# Nanobody designs against a Bacillus group-specific protein

We start with a 117-residue nanobody that sits across a loop and the neighboring strands of its target, a group-specific protein from Bacillus. All the structures and binding effects we will discuss are computed, not measured.

Target: MDIRYDRYELLELFESEPEDFLIEGAGVYLYRKMDQLGFKVIMIMSVYENTIKLSLSYNEGCVFDVNMEFVERVYTRNEALHIQCSEEKKAIEVRFKPHFAINIREF

Starting binder: QLQLVESGGGLVQAGGSLRLSCTASGSTKTMDWFRQGPGKEREFVAVIEVEDRVTYYVDSVKGRFTISRDNAKNTLYLQMNSLKSEDTAVYYCAARAGSPYDRTVYWGKGTRVTVSS

Predicted starting complex, target first:
């Protein structure tokens, strides 16, 4: 099964359209946003491969980087991004307000 | 007009390595490698997004090919390791310009890679 997500939820949270790489139809999307402290969250979502690469950077330096497999669902709630794997215990939450904060379960 | 010039193609034995280059004449937003094997449709190989250096690969080349870019030279590279006969193709560089008002995808003329067994 493909990653379940709602593009309008993600548009609202990231406040930008995702980038389609030139491989249109491959289901690979890049979402990014900078917070007011200068941290940048970057999410590469590969819908058909059920993978997400999530990165946090500051001043061109990678602070945090995780590769998630078996991703089942991506959703937003209370200005936070939720990434849920098929193993329910494996999840990441990224709160967007007031600044980026990452909460990781069982990785 | 954005111009793309590929180089580095050639004949190589299976299991060997080859490095392709593509120089762009202006700023780019994304740069890609595509390939077209004999009698086949052109297929995606790899892409790099220029601002954050985000990369993505087709499954068949993951772990064997590495896309990279030298920002100062506006030059895209494809390091191809552990080459297989099915990698035989004309490899094309593609890019979108850095200007938000130019939505054109630009293509190079291609460079031929032949992998012999």
């Amino acid at each position: 099964m493909d990653i379940r997500y709602d593009r309008y939820e993600l548009l609202e949270l990231f406040e930008s359209e995702p980038e389609d790489f030139l491989i249109e139809g491959a289901g690979v999307y890049l979402y990014r946003k900078m917070d007011q402290l200068g941290f940048k969250v970057i999410m590469i979502m590969s819908v058909y491969e059920n993978t997400i690469k999530l990165s946090l950077s500051y001043n061109e330096g990678c602070v945090f980087d995780v590769n998630m497999e078996f991703v089942e669902r991506v959703y937003t709630r209370n200005e936070a991004l939720h990434i849920q794997c098929s193993e329910e215990k494996k999840a990441i939450e990224v709160r967007f307000k007031p600044h980026f904060a990452i909460n990781i379960r069982e990785f | 007009q954005l111009q793309l010039v590929e180089s580095g193609g050639g004949l190589v034995q299976a299991g060997g390595s080859l490095r392709l280059s593509c120089t762009a004449s202006g700023s780019t937003k994304t740069m890609d490698w595509f390939r077209q094997g004999p009698g086949k449709e052109r297929e995606f190989v790899a892409v790099i997004e220029v601002e954050d250096r985000v990369t993505y690969y087709v499954d068949s080349v993951k772990g064997r090919f590495t896309i990279s870019r030298d920002n100062a030279k506006n030059t895209l590279y494809l390091q191809m390791n552990s080459l297989k006969s099915e990698d035989t193709a004309v490899y094309y560089c593609a890019a979108r310009a850095g200007s938000p008002y130019d939505r054109t995808v630009y293509w190079g003329k291609g460079t031929r890679v032949t992998v012999s067994s």

Numbering is sequential along each chain rather than following an antibody scheme. The target loop presents Phe21, Leu22 and Ile23, and binder Val47, Glu49, Val54 and Tyr56 gather around Phe21. Nearby, binder Glu49, Glu51 and Asp52 face the positive patch formed by target Arg32 and Lys40. This is our best design so far.

Design 1. We try V47F+E49G. Both original residues touch target Phe21, and binder Glu49 also forms a salt bridge with target Arg32. The pair is computed to be strongly unfavorable, and no reliable binding arrangement emerges. Crowding at 47 or the lost bridge could be responsible.

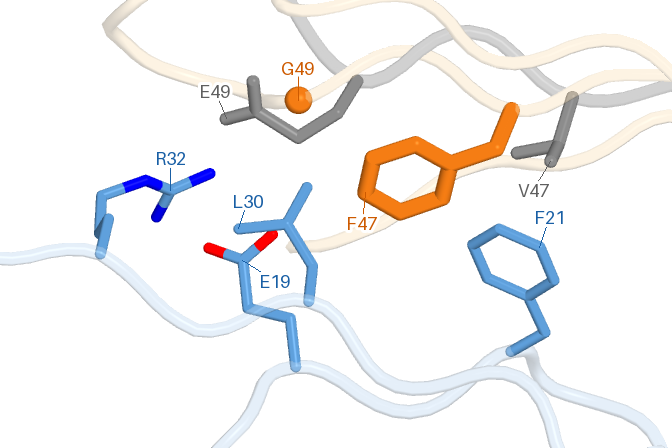
V47F+E49G near target Phe21 and Arg32, with old side chains gray, new ones orange and target residues blue. Each close-up shows one of several predicted models, with close polar atoms joined by dashes; the description keeps to bonds found in a majority of the models.

Design 2. Y56R replaces a tyrosine that contacts target Phe21 and Val28 and hydrogen-bonds to the target's own Glu49. This is expected to hurt badly. The binder's placement becomes uncertain, perhaps because a charged group suits those nonpolar neighbors poorly.

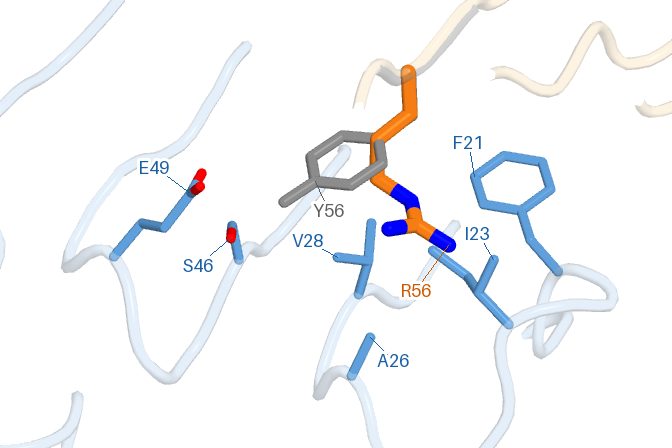
Y56R, overlaid on the earlier pose, near target Phe21, Val28 and Glu49.

Design 3. In E49Y+E51Y, we exchange two glutamates that pair with target Arg32, the second also with Lys40. The result is computed to be very unfavorable. There is no dependable model of the interface, but two bulky, neutral rings probably complement this positive patch less well.

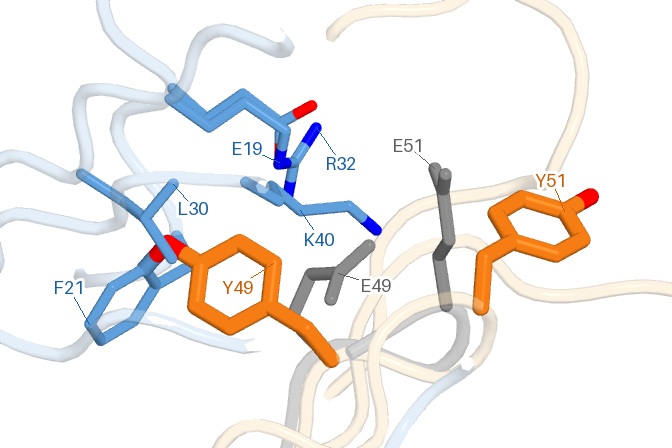
E49Y+E51Y near target Phe21, Arg32 and Lys40.

Design 4. D52N alters an aspartate that bridges to target Arg32 and Lys40 and touches Ile42. It is expected to hurt greatly, leaving the binder without a clear position. Asparagine keeps roughly the same shape, so the likely cause is losing the charge with nothing to compensate.

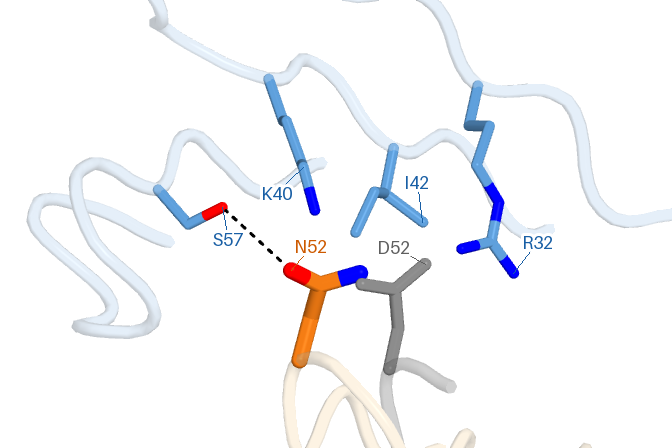
D52N near target Arg32, Lys40 and Ile42.

Design 5. V54F enlarges a side chain lying among target Phe21, Leu30, Ile42 and Ile44. The effect is computed to be about neutral, and we keep valine. The ring touches Phe21 and Ile44 but loses the others, while binder Glu51 gains packing against target Arg32. These changes may offset one another.

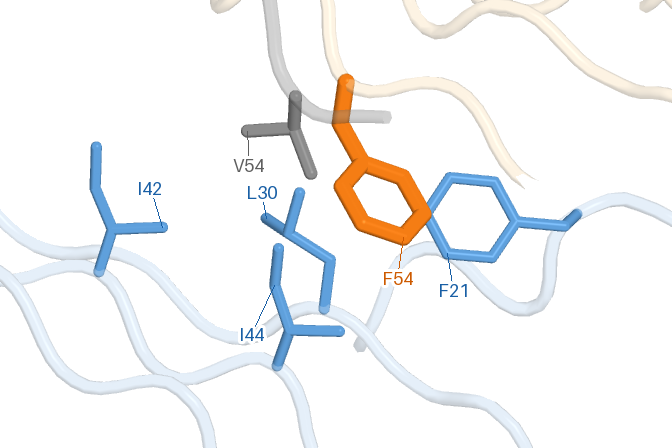
V54F near target Phe21, Leu30, Ile42 and Ile44.

Design 6. Y56K+R96K changes the tyrosine beside target Phe21 and an arginine resting on target Leu22. Together they are expected to hurt severely, and the complex cannot be modelled reliably. Lysine may be too polar at 56, or a poor stand-in for arginine's broad, flat tip at 96.

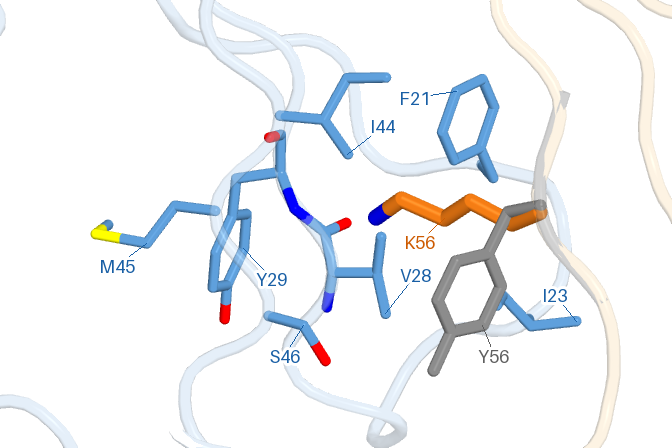
Y56K, overlaid on the earlier pose, near target Phe21 and Val28.

Design 7. With T30R, we lengthen a residue that only grazes target Phe21 and Leu22. This is computed to be highly unfavorable. No trustworthy contacts remain to explain why, though a long, charged side chain may be hard to accommodate beside those residues.

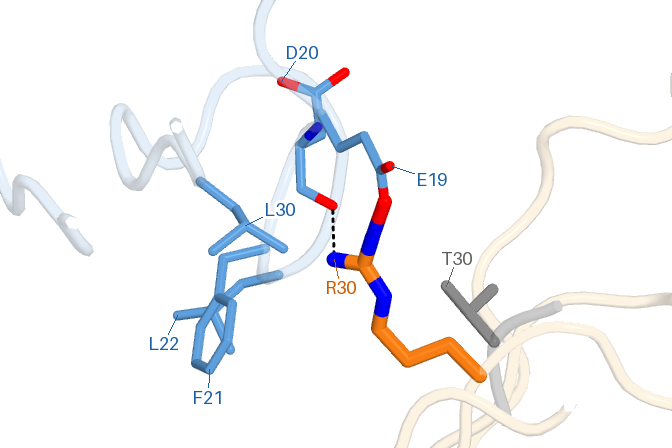
T30R near target Glu19, Phe21 and Leu22.

Design 8. R96I puts a branched hydrocarbon in place of the arginine on target Leu22. We expect it to hurt considerably, and the binding geometry is unresolved. Nonpolar character alone seems insufficient here, so arginine's reach or polar tip may matter.

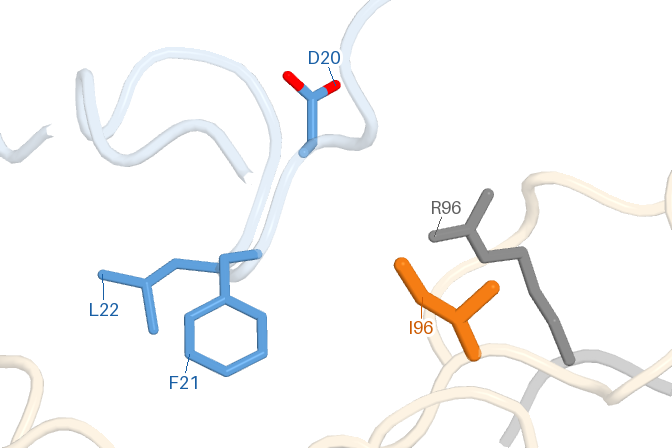
R96I near target Asp20, Phe21 and Leu22.

Design 9. E49Q+Y56D changes the glutamate paired with target Arg32 and the tyrosine against target Phe21 and Val28. The combination is computed to be strongly unfavorable, with no convincing fit. It plausibly sacrifices a salt bridge while bringing negative charge close to target Glu49.

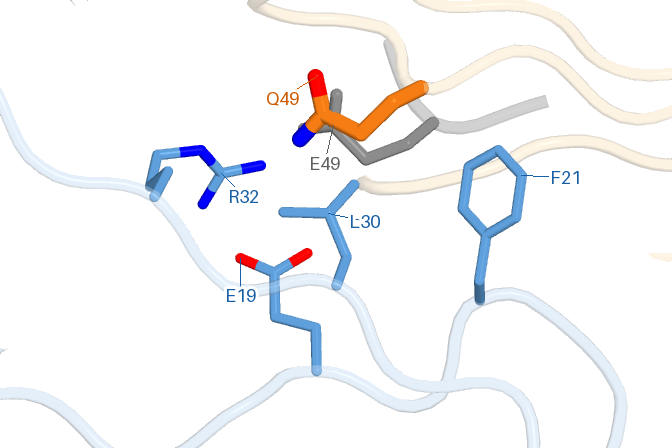
E49Q near target Glu19, Phe21 and Arg32.

Design 10. V47L adds one carbon to a side chain touching target Phe21. The substitution is expected to hurt, though less than the other setbacks we have seen. The binder's orientation is again doubtful. Since leucine is also nonpolar, size or branching is the likely problem.

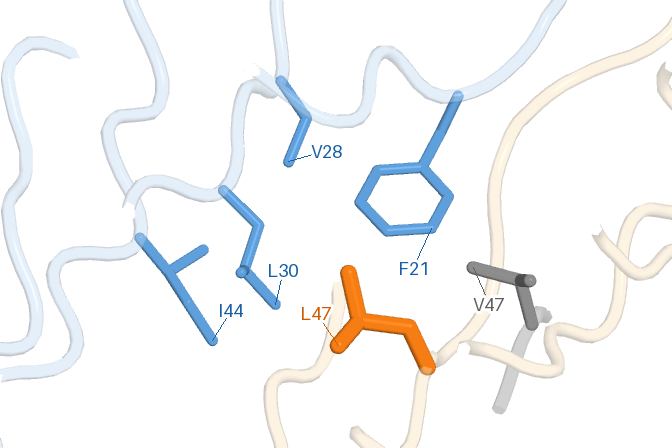
V47L near target Phe21, Val28 and Leu30.

Design 11. E49Q+R96Q places glutamine at the positions contacting target Arg32 and Leu22, respectively. This is computed to be very unfavorable and yields no credible interface. Losing either the salt bridge or the arginine's contact could account for it.

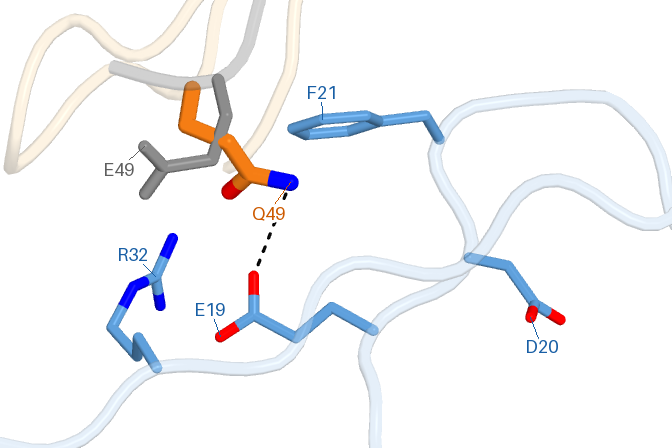
E49Q near target Glu19, Asp20, Phe21 and Arg32.

Design 12. Now take D32I+Y56T, where binder Asp32 touches target Leu22 and binder Tyr56 meets target Phe21 and Val28. The pair is expected to hurt substantially, and we cannot place the binder with confidence. Threonine may be too short to cover Phe21, but the isoleucine's contribution is unknown.

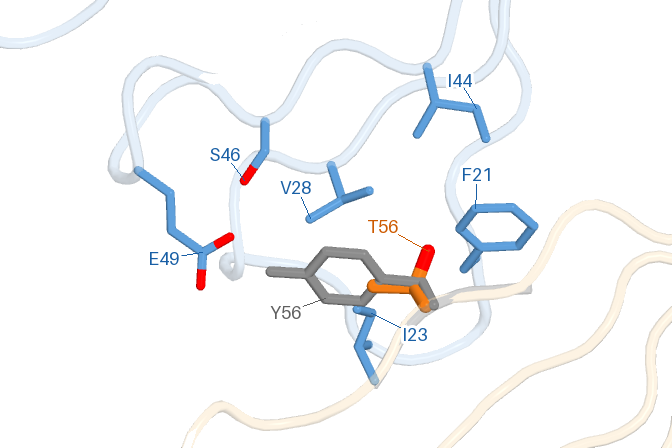
Y56T, overlaid on the earlier pose, near target Phe21 and Val28.

Design 13. E51T+Y56L replaces the glutamate bridging target Arg32 and Lys40, and the tyrosine contacting target Phe21, Val28 and Glu49. This is computed to be strongly favorable, so both substitutions enter the best design so far. Binder Thr51 only brushes Arg32, while Leu56 rests against Phe21. Leucine may fit that ring better, or threonine may ease repulsion among the binder's clustered acids. We cannot separate the two.

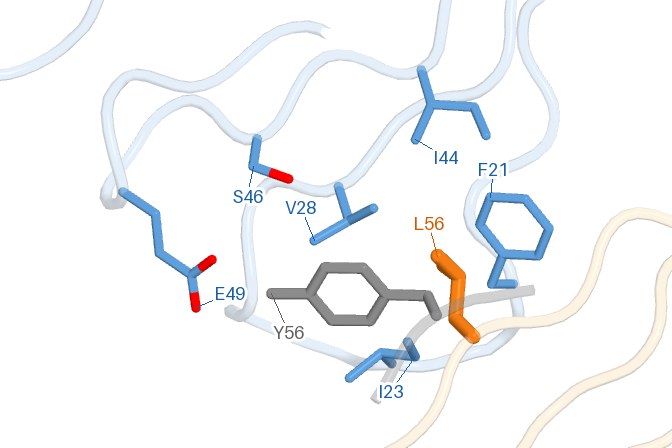
Y56L near target Phe21, Val28 and Glu49.

Design 14. T30A+L56Y trims a threonine lightly touching target Glu19, Phe21 and Leu22, and returns the leucine on Phe21 to tyrosine. Expect this to hurt greatly. Ala30 just grazes Phe21, while Tyr56 contacts target Val28 and hydrogen-bonds to target Ser46 and Glu49. Binder Val54 loses Phe21 and Val105 loses Leu22. Despite added contacts with target Ile23 and Ile42, poorer coverage of Phe21 and Leu22 may be decisive.

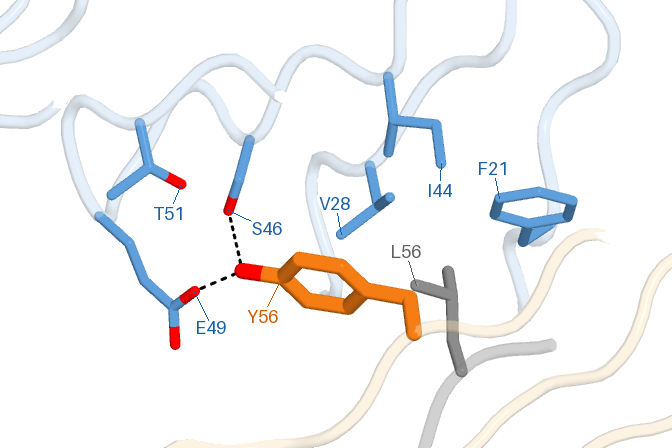
L56Y near target Phe21, Val28, Ser46 and Glu49.

Design 15. T30Y puts an aromatic ring where threonine skims target Glu19, Phe21 and Leu22. It is expected to help greatly and gives us a new best design so far. Tyr30 lies against Glu19 and Phe21 and hydrogen-bonds to Glu19, so its ring and hydroxyl probably suit this mixed surface. The binder also shifts. Its Phe34 gains target Ile23, Phe44 moves from Ile23 to Leu22, and Val47 gains Leu22, while its Asp32 leaves Leu22 and its Glu49 leaves Phe21.

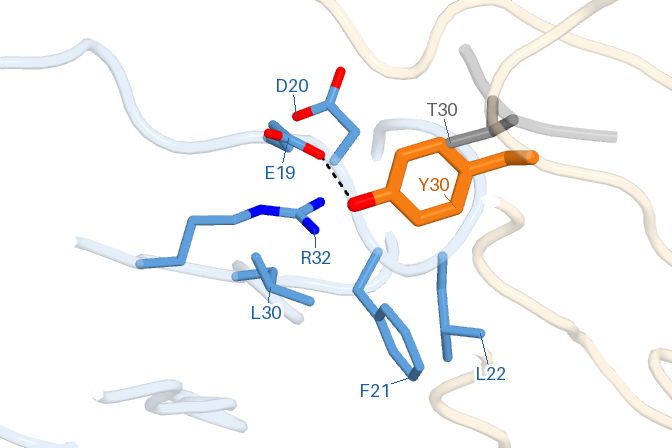
T30Y near target Glu19, Phe21 and Leu22.

Design 16. Y30R+V54F exchanges that tyrosine on target Glu19 and Phe21, along with the valine on target Phe21 and Ile44. The outcome is computed to be highly unfavorable, with no reliable placement. Earlier single substitutions point toward the arginine, although phenylalanine might behave differently now that the binder has shifted.

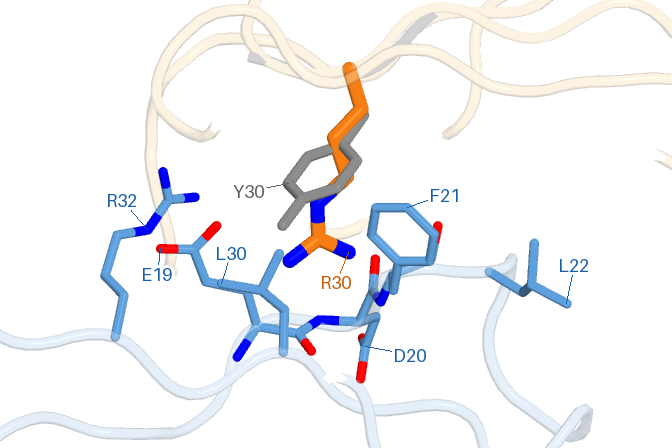
Y30R, overlaid on the earlier pose, near target Glu19 and Phe21.

Design 17. In D52W+S99Y, we change the aspartate paired with target Arg32 and Lys40, and a serine that scarcely reaches target Asp20. This is expected to make little difference, and neither substitution is kept. Trp52 spreads over target Arg32, Lys33, Met34, Lys40 and Ile42. Tyr99 contacts target Glu19 and Asp20, hydrogen-bonding to the latter's backbone. The added packing may compensate for the salt bridges lost at 52 and between binder Lys29 and target Glu19.

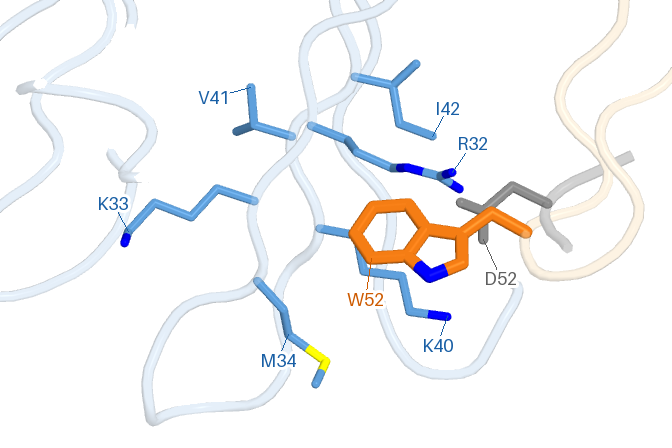
D52W near target Arg32, Met34, Lys40 and Ile42.

Design 18. D52Q+R96A replaces the same bridging aspartate and an arginine that now lies against target Leu22 and Ile23 while hydrogen-bonding to the backbone of Asp20 and Phe21. The pair is computed to be strongly unfavorable, leaving the interface uncertain. It probably weakens the hold on both strands and loop.

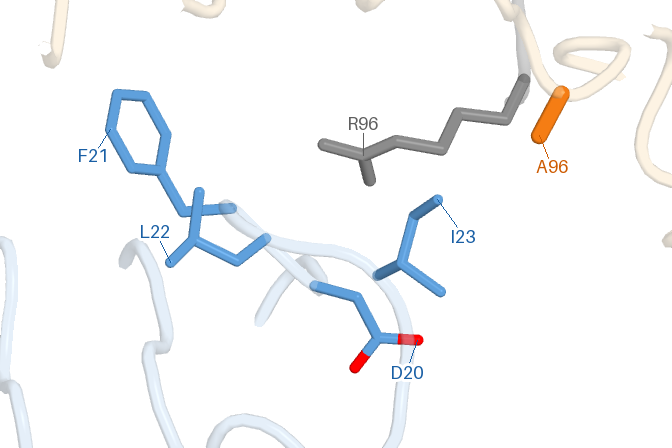
R96A, overlaid on the earlier pose, near target Asp20, Phe21, Leu22 and Ile23.

The best overall is design 15, carrying T30Y+E51T+Y56L. It is computed to be far more favorable than our starting point, and its interface is predicted with confidence.

Final binder: QLQLVESGGGLVQAGGSLRLSCTASGSTKYMDWFRQGPGKEREFVAVIEVTDRVTLYVDSVKGRFTISRDNAKNTLYLQMNSLKSEDTAVYYCAARAGSPYDRTVYWGKGTRVTVSS

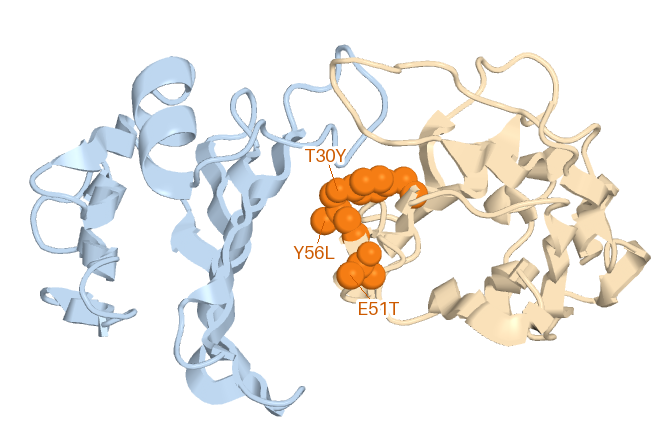
The final complex, with the target pale blue, the binder pale orange and the T30Y+E51T+Y56L side chains as orange spheres.

So what does this target want? The predictions favor close coverage of its Phe21, Leu22 and Ile23. On the binder, that means tyrosine at 30, which also hydrogen-bonds to target Glu19, compact valine at 47, and a nonpolar residue at 54. Leucine at 56 is favored together with threonine at 51. Binder Phe34 and Phe44 add packing, while Arg96 both covers the loop and bonds to its backbone.

Opposite target Arg32 and Lys40, the predictions favor keeping binder Glu49 and Asp52, although Glu49 is never changed alone, and tryptophan at 52 is tolerated alongside tyrosine at 99. They argue against arginine at 30, larger residues at 47, neutral amides at 52, charge at 56 and replacing Arg96.